The target was a heme NO-binding domain-containing protein from Paracoccaceae.

Target sequence: MYGMIHQALRDMAIQHMGDAGWAALLQDAGLKQPLFIGMDYYSDETTMTLICLIAERLNMPLDTALHEFGGVWIDFAGASEYGRILQMAGDDFVTFLESLDRMHASIRSNMPKAEMPSFELIAADTEQMQLRYRSTRNGLAPFVQGILQAVAIRFKESVIISFHLEDGGALFIIKRTLPHE

Starting binder: MSKEELIEEFRKFLAEMRKNEKELKKLLEEIDEAEDEGDEEEEEELFDRALQKFARFFYYFEYFMDLLAEAQ

All structures and binding effects described here, however plausible, were computed rather than measured.

The first step paired R56E with E62K, which likely made the design a far looser binder than the baseline, at this point the starting sequence. Both swaps reversed a charge on the binder's second helix. R56 had rested against target M116, while E62 had hydrogen-bonded to target Y133 and S135 and lain against P117, R137 and L140. The variant had no reliable docked structure, so its contacts could not be read. Lysine cannot accept hydrogen bonds as glutamate does and might have been repelled by target R137, but either swap could have contributed.

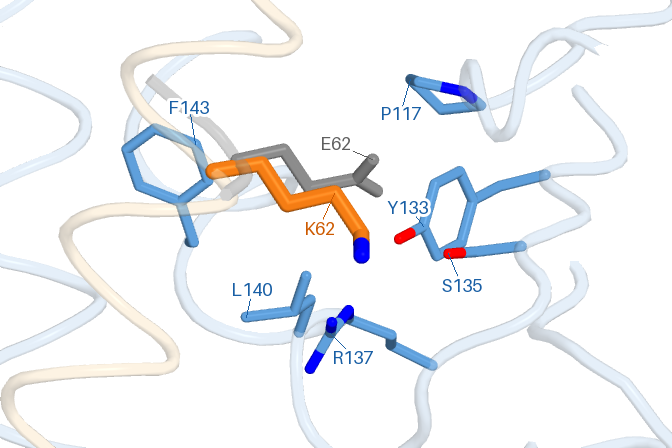
E62K amid target P117, Y133, S135, R137 and L140, with the old side chain in gray, the new one in orange and target residues in blue. Only one of the repeated predictions is pictured each time, with dashes for its possible hydrogen bonds; the description keeps to bonds found in a majority of the models.

Benchmarked against the baseline, a variant with L51E and F54Y ranked lower for predicted binding. On the second helix, binder L51 had touched target R102 and M103, and F54 had nestled among target W73, Y82, I85 and L86. Again the binder could not be placed with certainty. Burying a charge or a hydroxyl is costly without a polar partner, which suggested that this largely hydrophobic patch disliked one or both swaps.

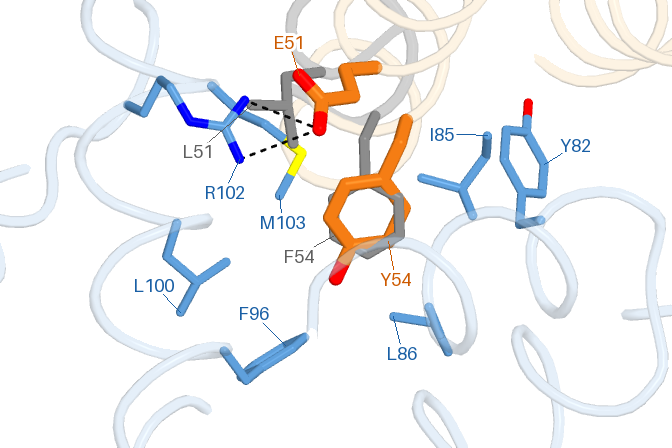
L51E and F54Y near target Y82, I85, L86, R102 and M103.

For L68F, the model indicated improved binding to the target. Near the end of the binder's second helix, leucine had packed against target I51 and F69. Phenylalanine kept both and also reached target A55, so the larger ring probably filled this hydrophobic site more completely. Elsewhere, binder R56 shifted from target M116 to M111, and binder F58 lost touch with target Y133. L68F entered the baseline.

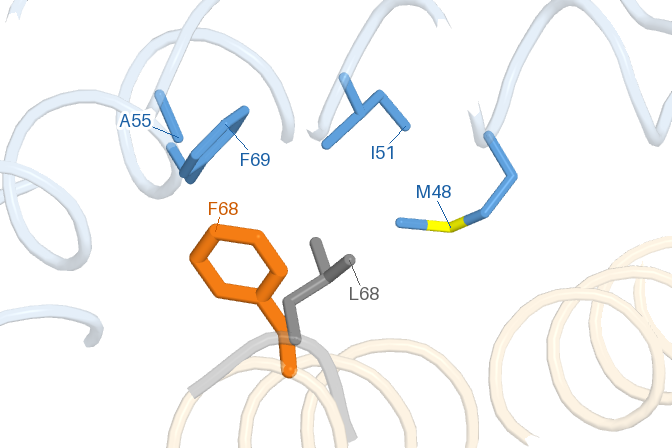
L68F beside target M48, I51, A55 and F69.

Under E21Y, interaction with the target was predicted to be essentially unaffected. Binder E21, on the first helix, had lain against target E81 and Y82, hydrogen-bonding to the backbone of E81 and, through its own backbone, to Y82. Tyrosine kept the packing and the bond to E81 and added contact with target S80, but the bond to Y82 disappeared. Gains and losses may have cancelled, and the swap was not adopted.

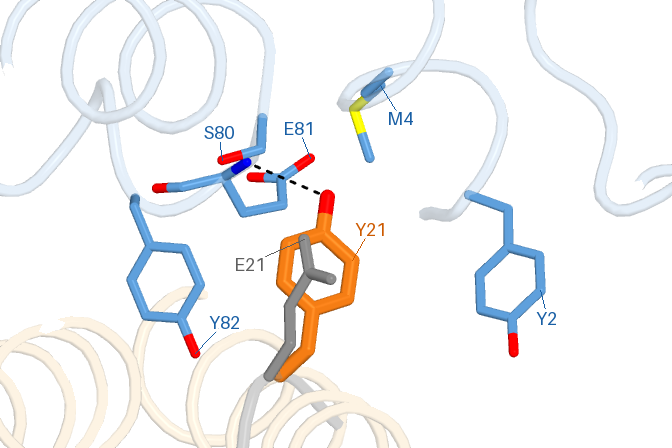
E21Y next to target S80, E81 and Y82.

With D48E and A55G made together, predicted binding was comparable to the baseline's. On the second helix, binder D48 had formed a salt bridge with target R102, whereas the longer glutamate found no stable partner. Binder A55 had packed against target M103, and glycine only grazed M103 and M116. The contacts did not explain why these losses cost so little, though they implied that neither original interaction was essential. The baseline stayed as it was.

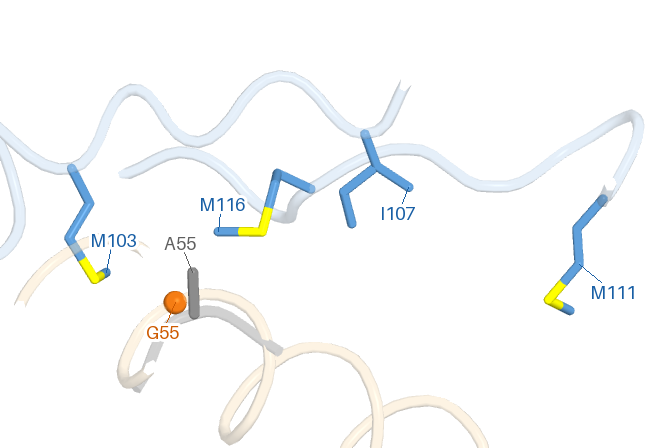
A55G facing target M103, I107, M111 and M116.

Combining L28E with E62I likely made the design a far looser binder than the baseline. Binder L28, on the first helix, had leaned on target E81 and R84, and binder E62 had supplied the hydrogen bonds to target Y133 and S135. No dependable model of the complex emerged. Isoleucine has no polar group to offer those hydroxyls, and a second large setback involving position 62 cast suspicion on the loss of its glutamate. A new negative charge near target E81 could also have hurt.

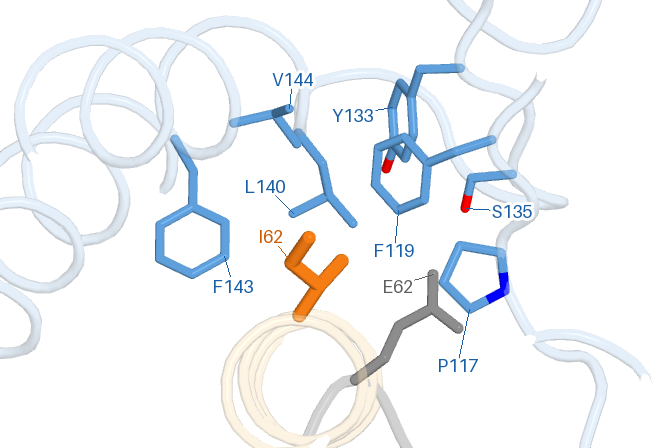
E62I among target P117, F119, Y133, S135 and L140.

Set against the baseline, the variant carrying M17F and F58I ranked lower in predicted binding. On the first helix, F17 packed against target F76 and Y82 but lacked the backbone hydrogen bond that M17 had made to Y82. On the second, binder F58 had reached target P117, F119 and I147, and the smaller isoleucine fell short of I147. An underfilled hydrophobic pocket was a reasonable explanation, although the two swaps could not be separated.

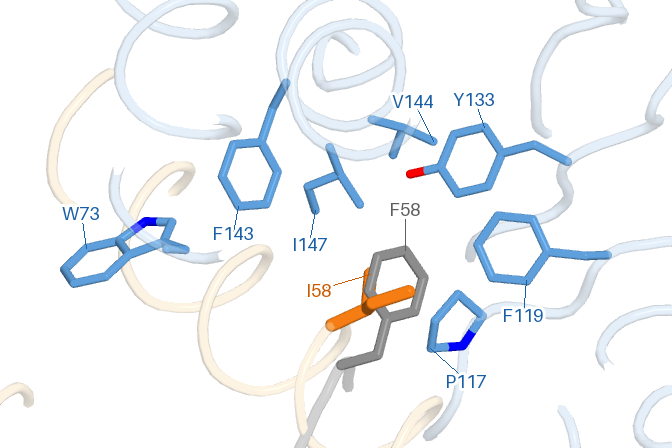
F58I near target W73, P117, F119 and I147.

The model's verdict on Y59K with F61T was improved binding. Both lay on the second helix. Binder Y59 had hydrogen-bonded to target E115 and packed against E115, M116 and P117; lysine bonded to the backbone of E115 instead and still lay along M116 and P117. Threonine at 61 kept phenylalanine's contacts with target W73 and F143 and added a hydrogen bond to W73. A positive charge near an acidic residue and a hydroxyl with a partner were both plausible benefits, but neither was tested alone. Both swaps joined L68F in the baseline.

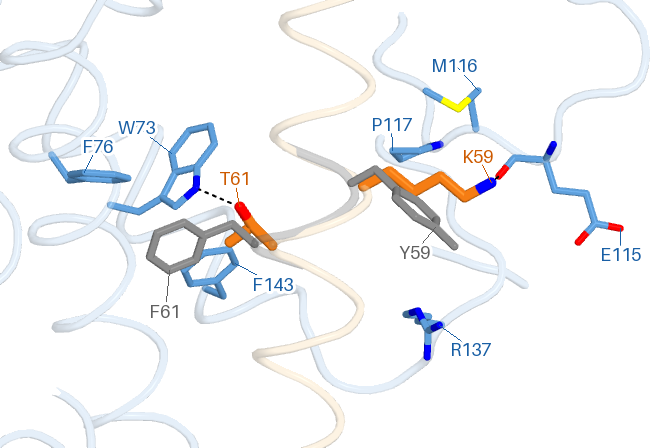
Y59K and F61T with target W73, E115, M116, P117 and F143.

Under M17Q combined with E21Y, the interaction was predicted to be disfavoured. Binder M17 had packed against target M1, F76 and Y82, with a backbone hydrogen bond to Y82, whereas glutamine held no lasting contact. Y21 touched target M1, E81 and Y82 but again gave up its own bond to Y82. Since E21Y had been neutral on an earlier baseline, M17Q was the likelier cause, perhaps because a polar amide suited this nonpolar surface less well than methionine. The pair was dropped.

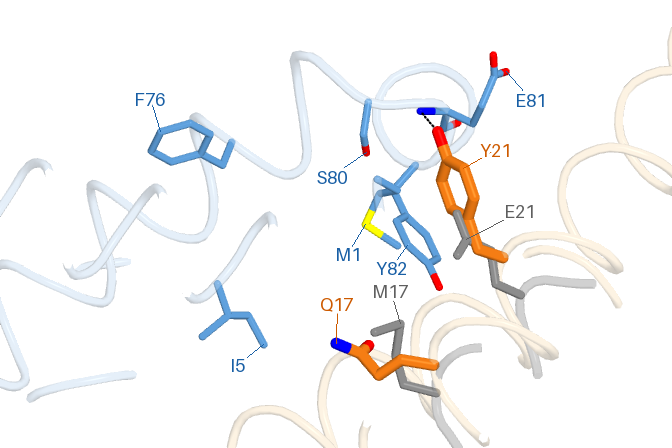
M17Q and E21Y beside target M1, F76, E81 and Y82.

When E21Y was paired with K59D, binding was expected to be poorer. Binder Y21 sat against target S80, E81 and Y82, much as it had alone. Aspartate at 59 stayed against target M116 and P117 and gained a salt bridge and a backbone hydrogen bond with target R137, but lost lysine's bond to the E115 backbone. The new salt bridge was evidently not enough. The result hinted that position 59 preferred a long hydrogen-bond donor, though E21Y could have shared the blame.

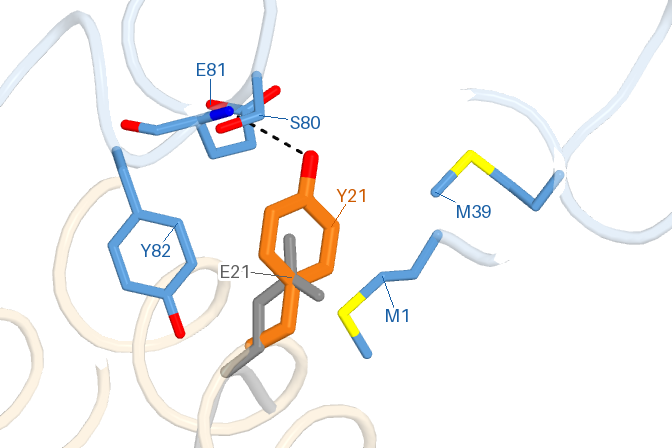
E21Y against target S80, E81 and Y82.

Y63K likely made the design a looser binder than the baseline. On the binder's second helix, tyrosine had packed against target R137, and lysine did too, while neighbouring binder K59 lost contact with target M116. An aromatic ring can lie favourably against arginine's flat, positively charged end. Lysine could not provide that surface and brought a like charge, which may have accounted for the decline.

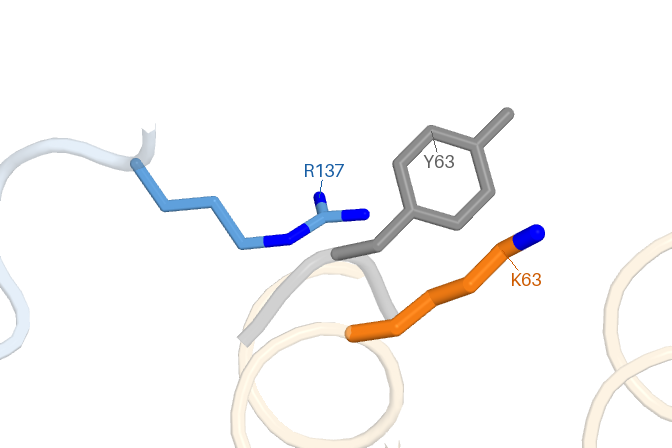
Y63K beside target R137.

Compared with the baseline, the L14V variant ranked about equally for predicted binding. Binder L14, on the first helix, had touched target Y2 and D44. The shorter valine touched target M1 instead, as binder F10 now did too. This site seemed able to accommodate either aliphatic side chain, and without a clear gain leucine was retained.

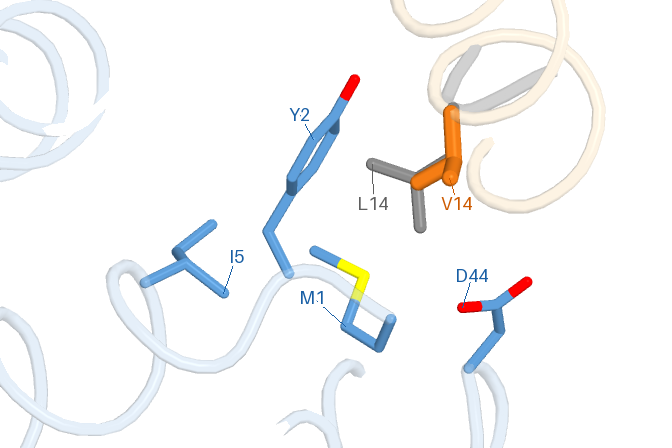
L14V near target M1, Y2, I5 and D44.

For K3R together with Y63K, the model pointed to impaired binding. At the start of the first helix, binder K3 had had no persistent target contact, and arginine formed a salt bridge with target E56. K63 again replaced the ring against target R137. Because Y63K had already been unfavourable alone, the simplest reading was that a salt bridge at the edge of the interface could not make up for it.

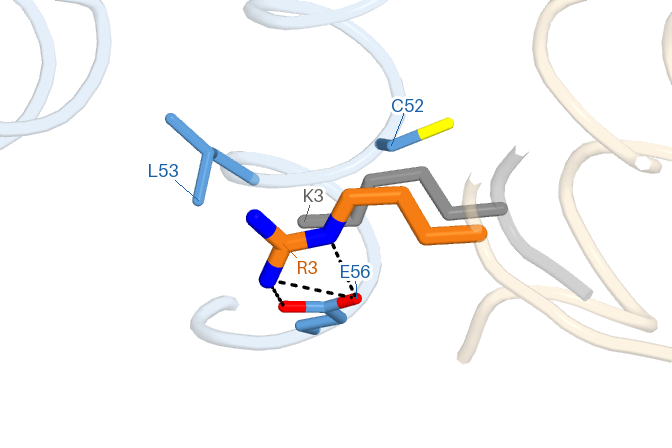
K3R near target C52, L53 and E56.

With F47E, interaction with the target was computed to be disfavoured. On the second helix, binder F47 had packed against target M88 and R102. Glutamate still touched M88 and formed a salt bridge with R102, but binder E44 lost its own salt bridge to that arginine, and binder I31 came away from M88. The swap appeared to exchange one ion pair for another while sacrificing a broad hydrophobic surface.

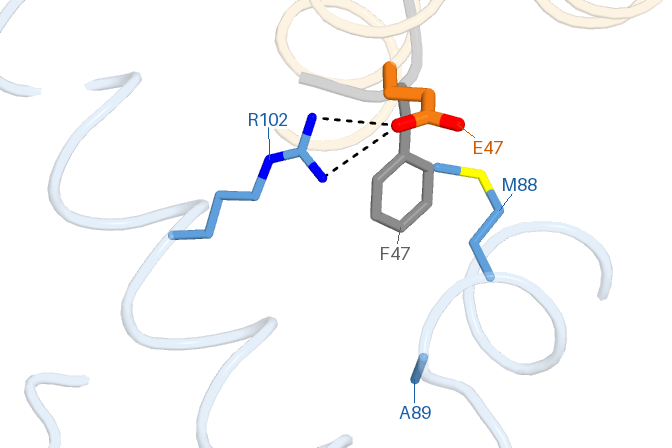
F47E with target M88, A89 and R102.

Once R18L was made, binding was likely to be poorer. Binder R18, on the first helix, had both packed against target Y2 and hydrogen-bonded to it. Leucine preserved only the packing, and neighbouring binder M17 stopped packing against target Y82. The polar tip of arginine therefore seemed to contribute something that a purely hydrophobic side chain could not.

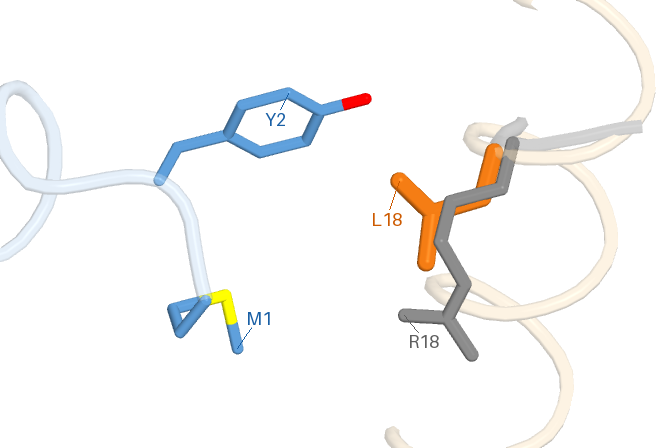
R18L next to target M1 and Y2.

Y63L was predicted to loosen binding relative to the baseline. Binder L63 still touched target R137, while on the distant first helix L6, I7 and F10 lost contacts with target M48, E45 and D44, respectively. Leucine is uncharged, so repulsion could not explain both this result and that of Y63K. Loss of the tyrosine side chain, probably its ring against the arginine, fitted both.

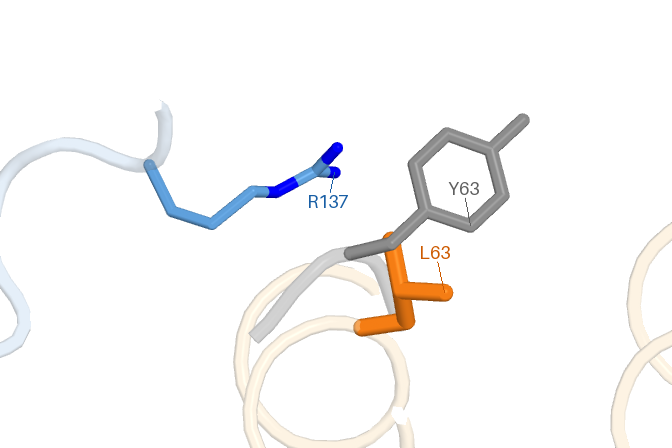
Y63L against target R137.

Benchmarked against the baseline, the L24W variant ranked lower for predicted binding. Binder L24, on the first helix, had packed against target E81, Y82 and I85. Tryptophan kept all of these and added a hydrogen bond to the E81 backbone, so its own contacts did not explain the decline. However, binder M17 lost its packing against target F76 and its bond to target Y82, suggesting that the bulky ring had nudged the helix out of place.

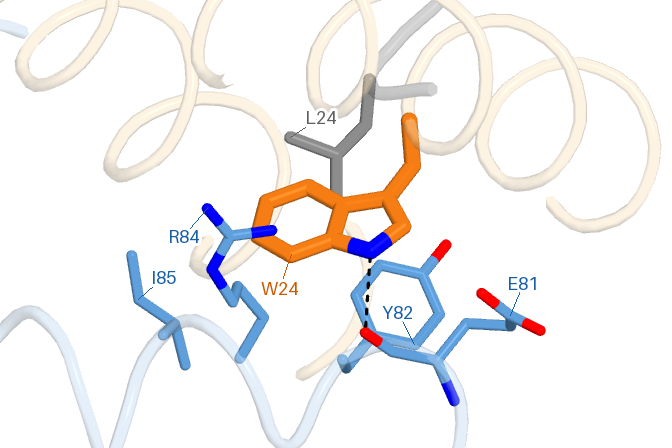
L24W among target E81, Y82, R84 and I85.

Model output for E62W indicated impaired binding. Tryptophan kept glutamate's contacts with target P117 and L140, extended to F119, F143, V144 and I147, and both packed against and hydrogen-bonded to Y133. The bond to target S135 was lost, however, as were binder E44's links to target R102. Extra hydrophobic contact thus did not compensate. Together with the lysine and isoleucine variants, this suggested that the site favoured a carboxylate able to engage both Y133 and S135.

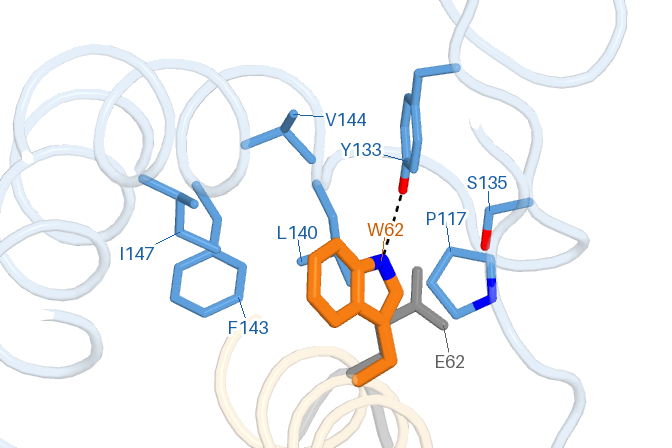
E62W surrounded by target P117, Y133, S135, L140, F143, V144 and I147.

The best design overall carried L68F, Y59K and F61T. It was predicted to bind far better than the starting binder, and its interface was modelled with confidence.

Final binder: MSKEELIEEFRKFLAEMRKNEKELKKLLEEIDEAEDEGDEEEEEELFDRALQKFARFFKYTEYFMDLFAEAQ

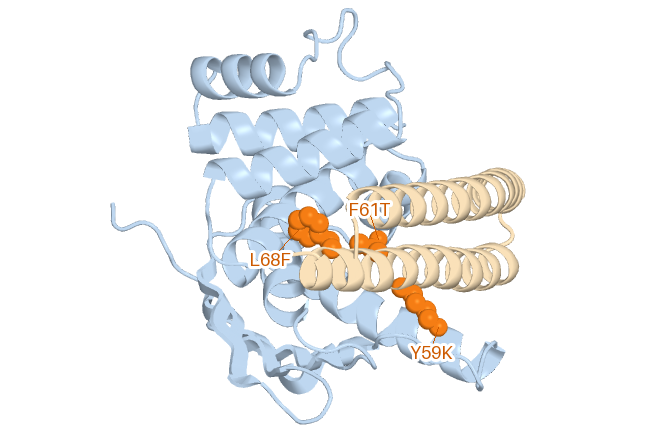
The whole final complex, with the target in pale blue, the binder in pale orange and the side chains that differ from the start as orange spheres.

Taken together, the predictions favoured a binder whose second helix laid hydrophobic side chains along the target, with well-matched polar groups among them. Phenylalanine at binder position 68 suited target M48, I51 and F69. Binder L51, F54 and F58 covered the surface around target M103, I85, W73 and F119, and were best left alone, although that evidence came from paired swaps. Target R102 and R137 appeared to favour aromatic neighbours, binder F47 and Y63. The preferred polar groups were glutamate at 62 for target Y133 and S135 and, as a pair, lysine at 59 for the target E115 backbone and threonine at 61 for target W73.

On the first helix, the predictions favoured methionine at 17 against target F76 and Y82, arginine at 18 for target Y2, and leucine rather than a bulky ring at 24. Binder positions 14, 21, 48 and 55 tolerated the swaps tried, at least in some combinations, without benefit. The changes to avoid were replacing E62 or Y63, making the hydrophobic contacts more polar, and adding bulk or a salt bridge at the expense of interactions already in place.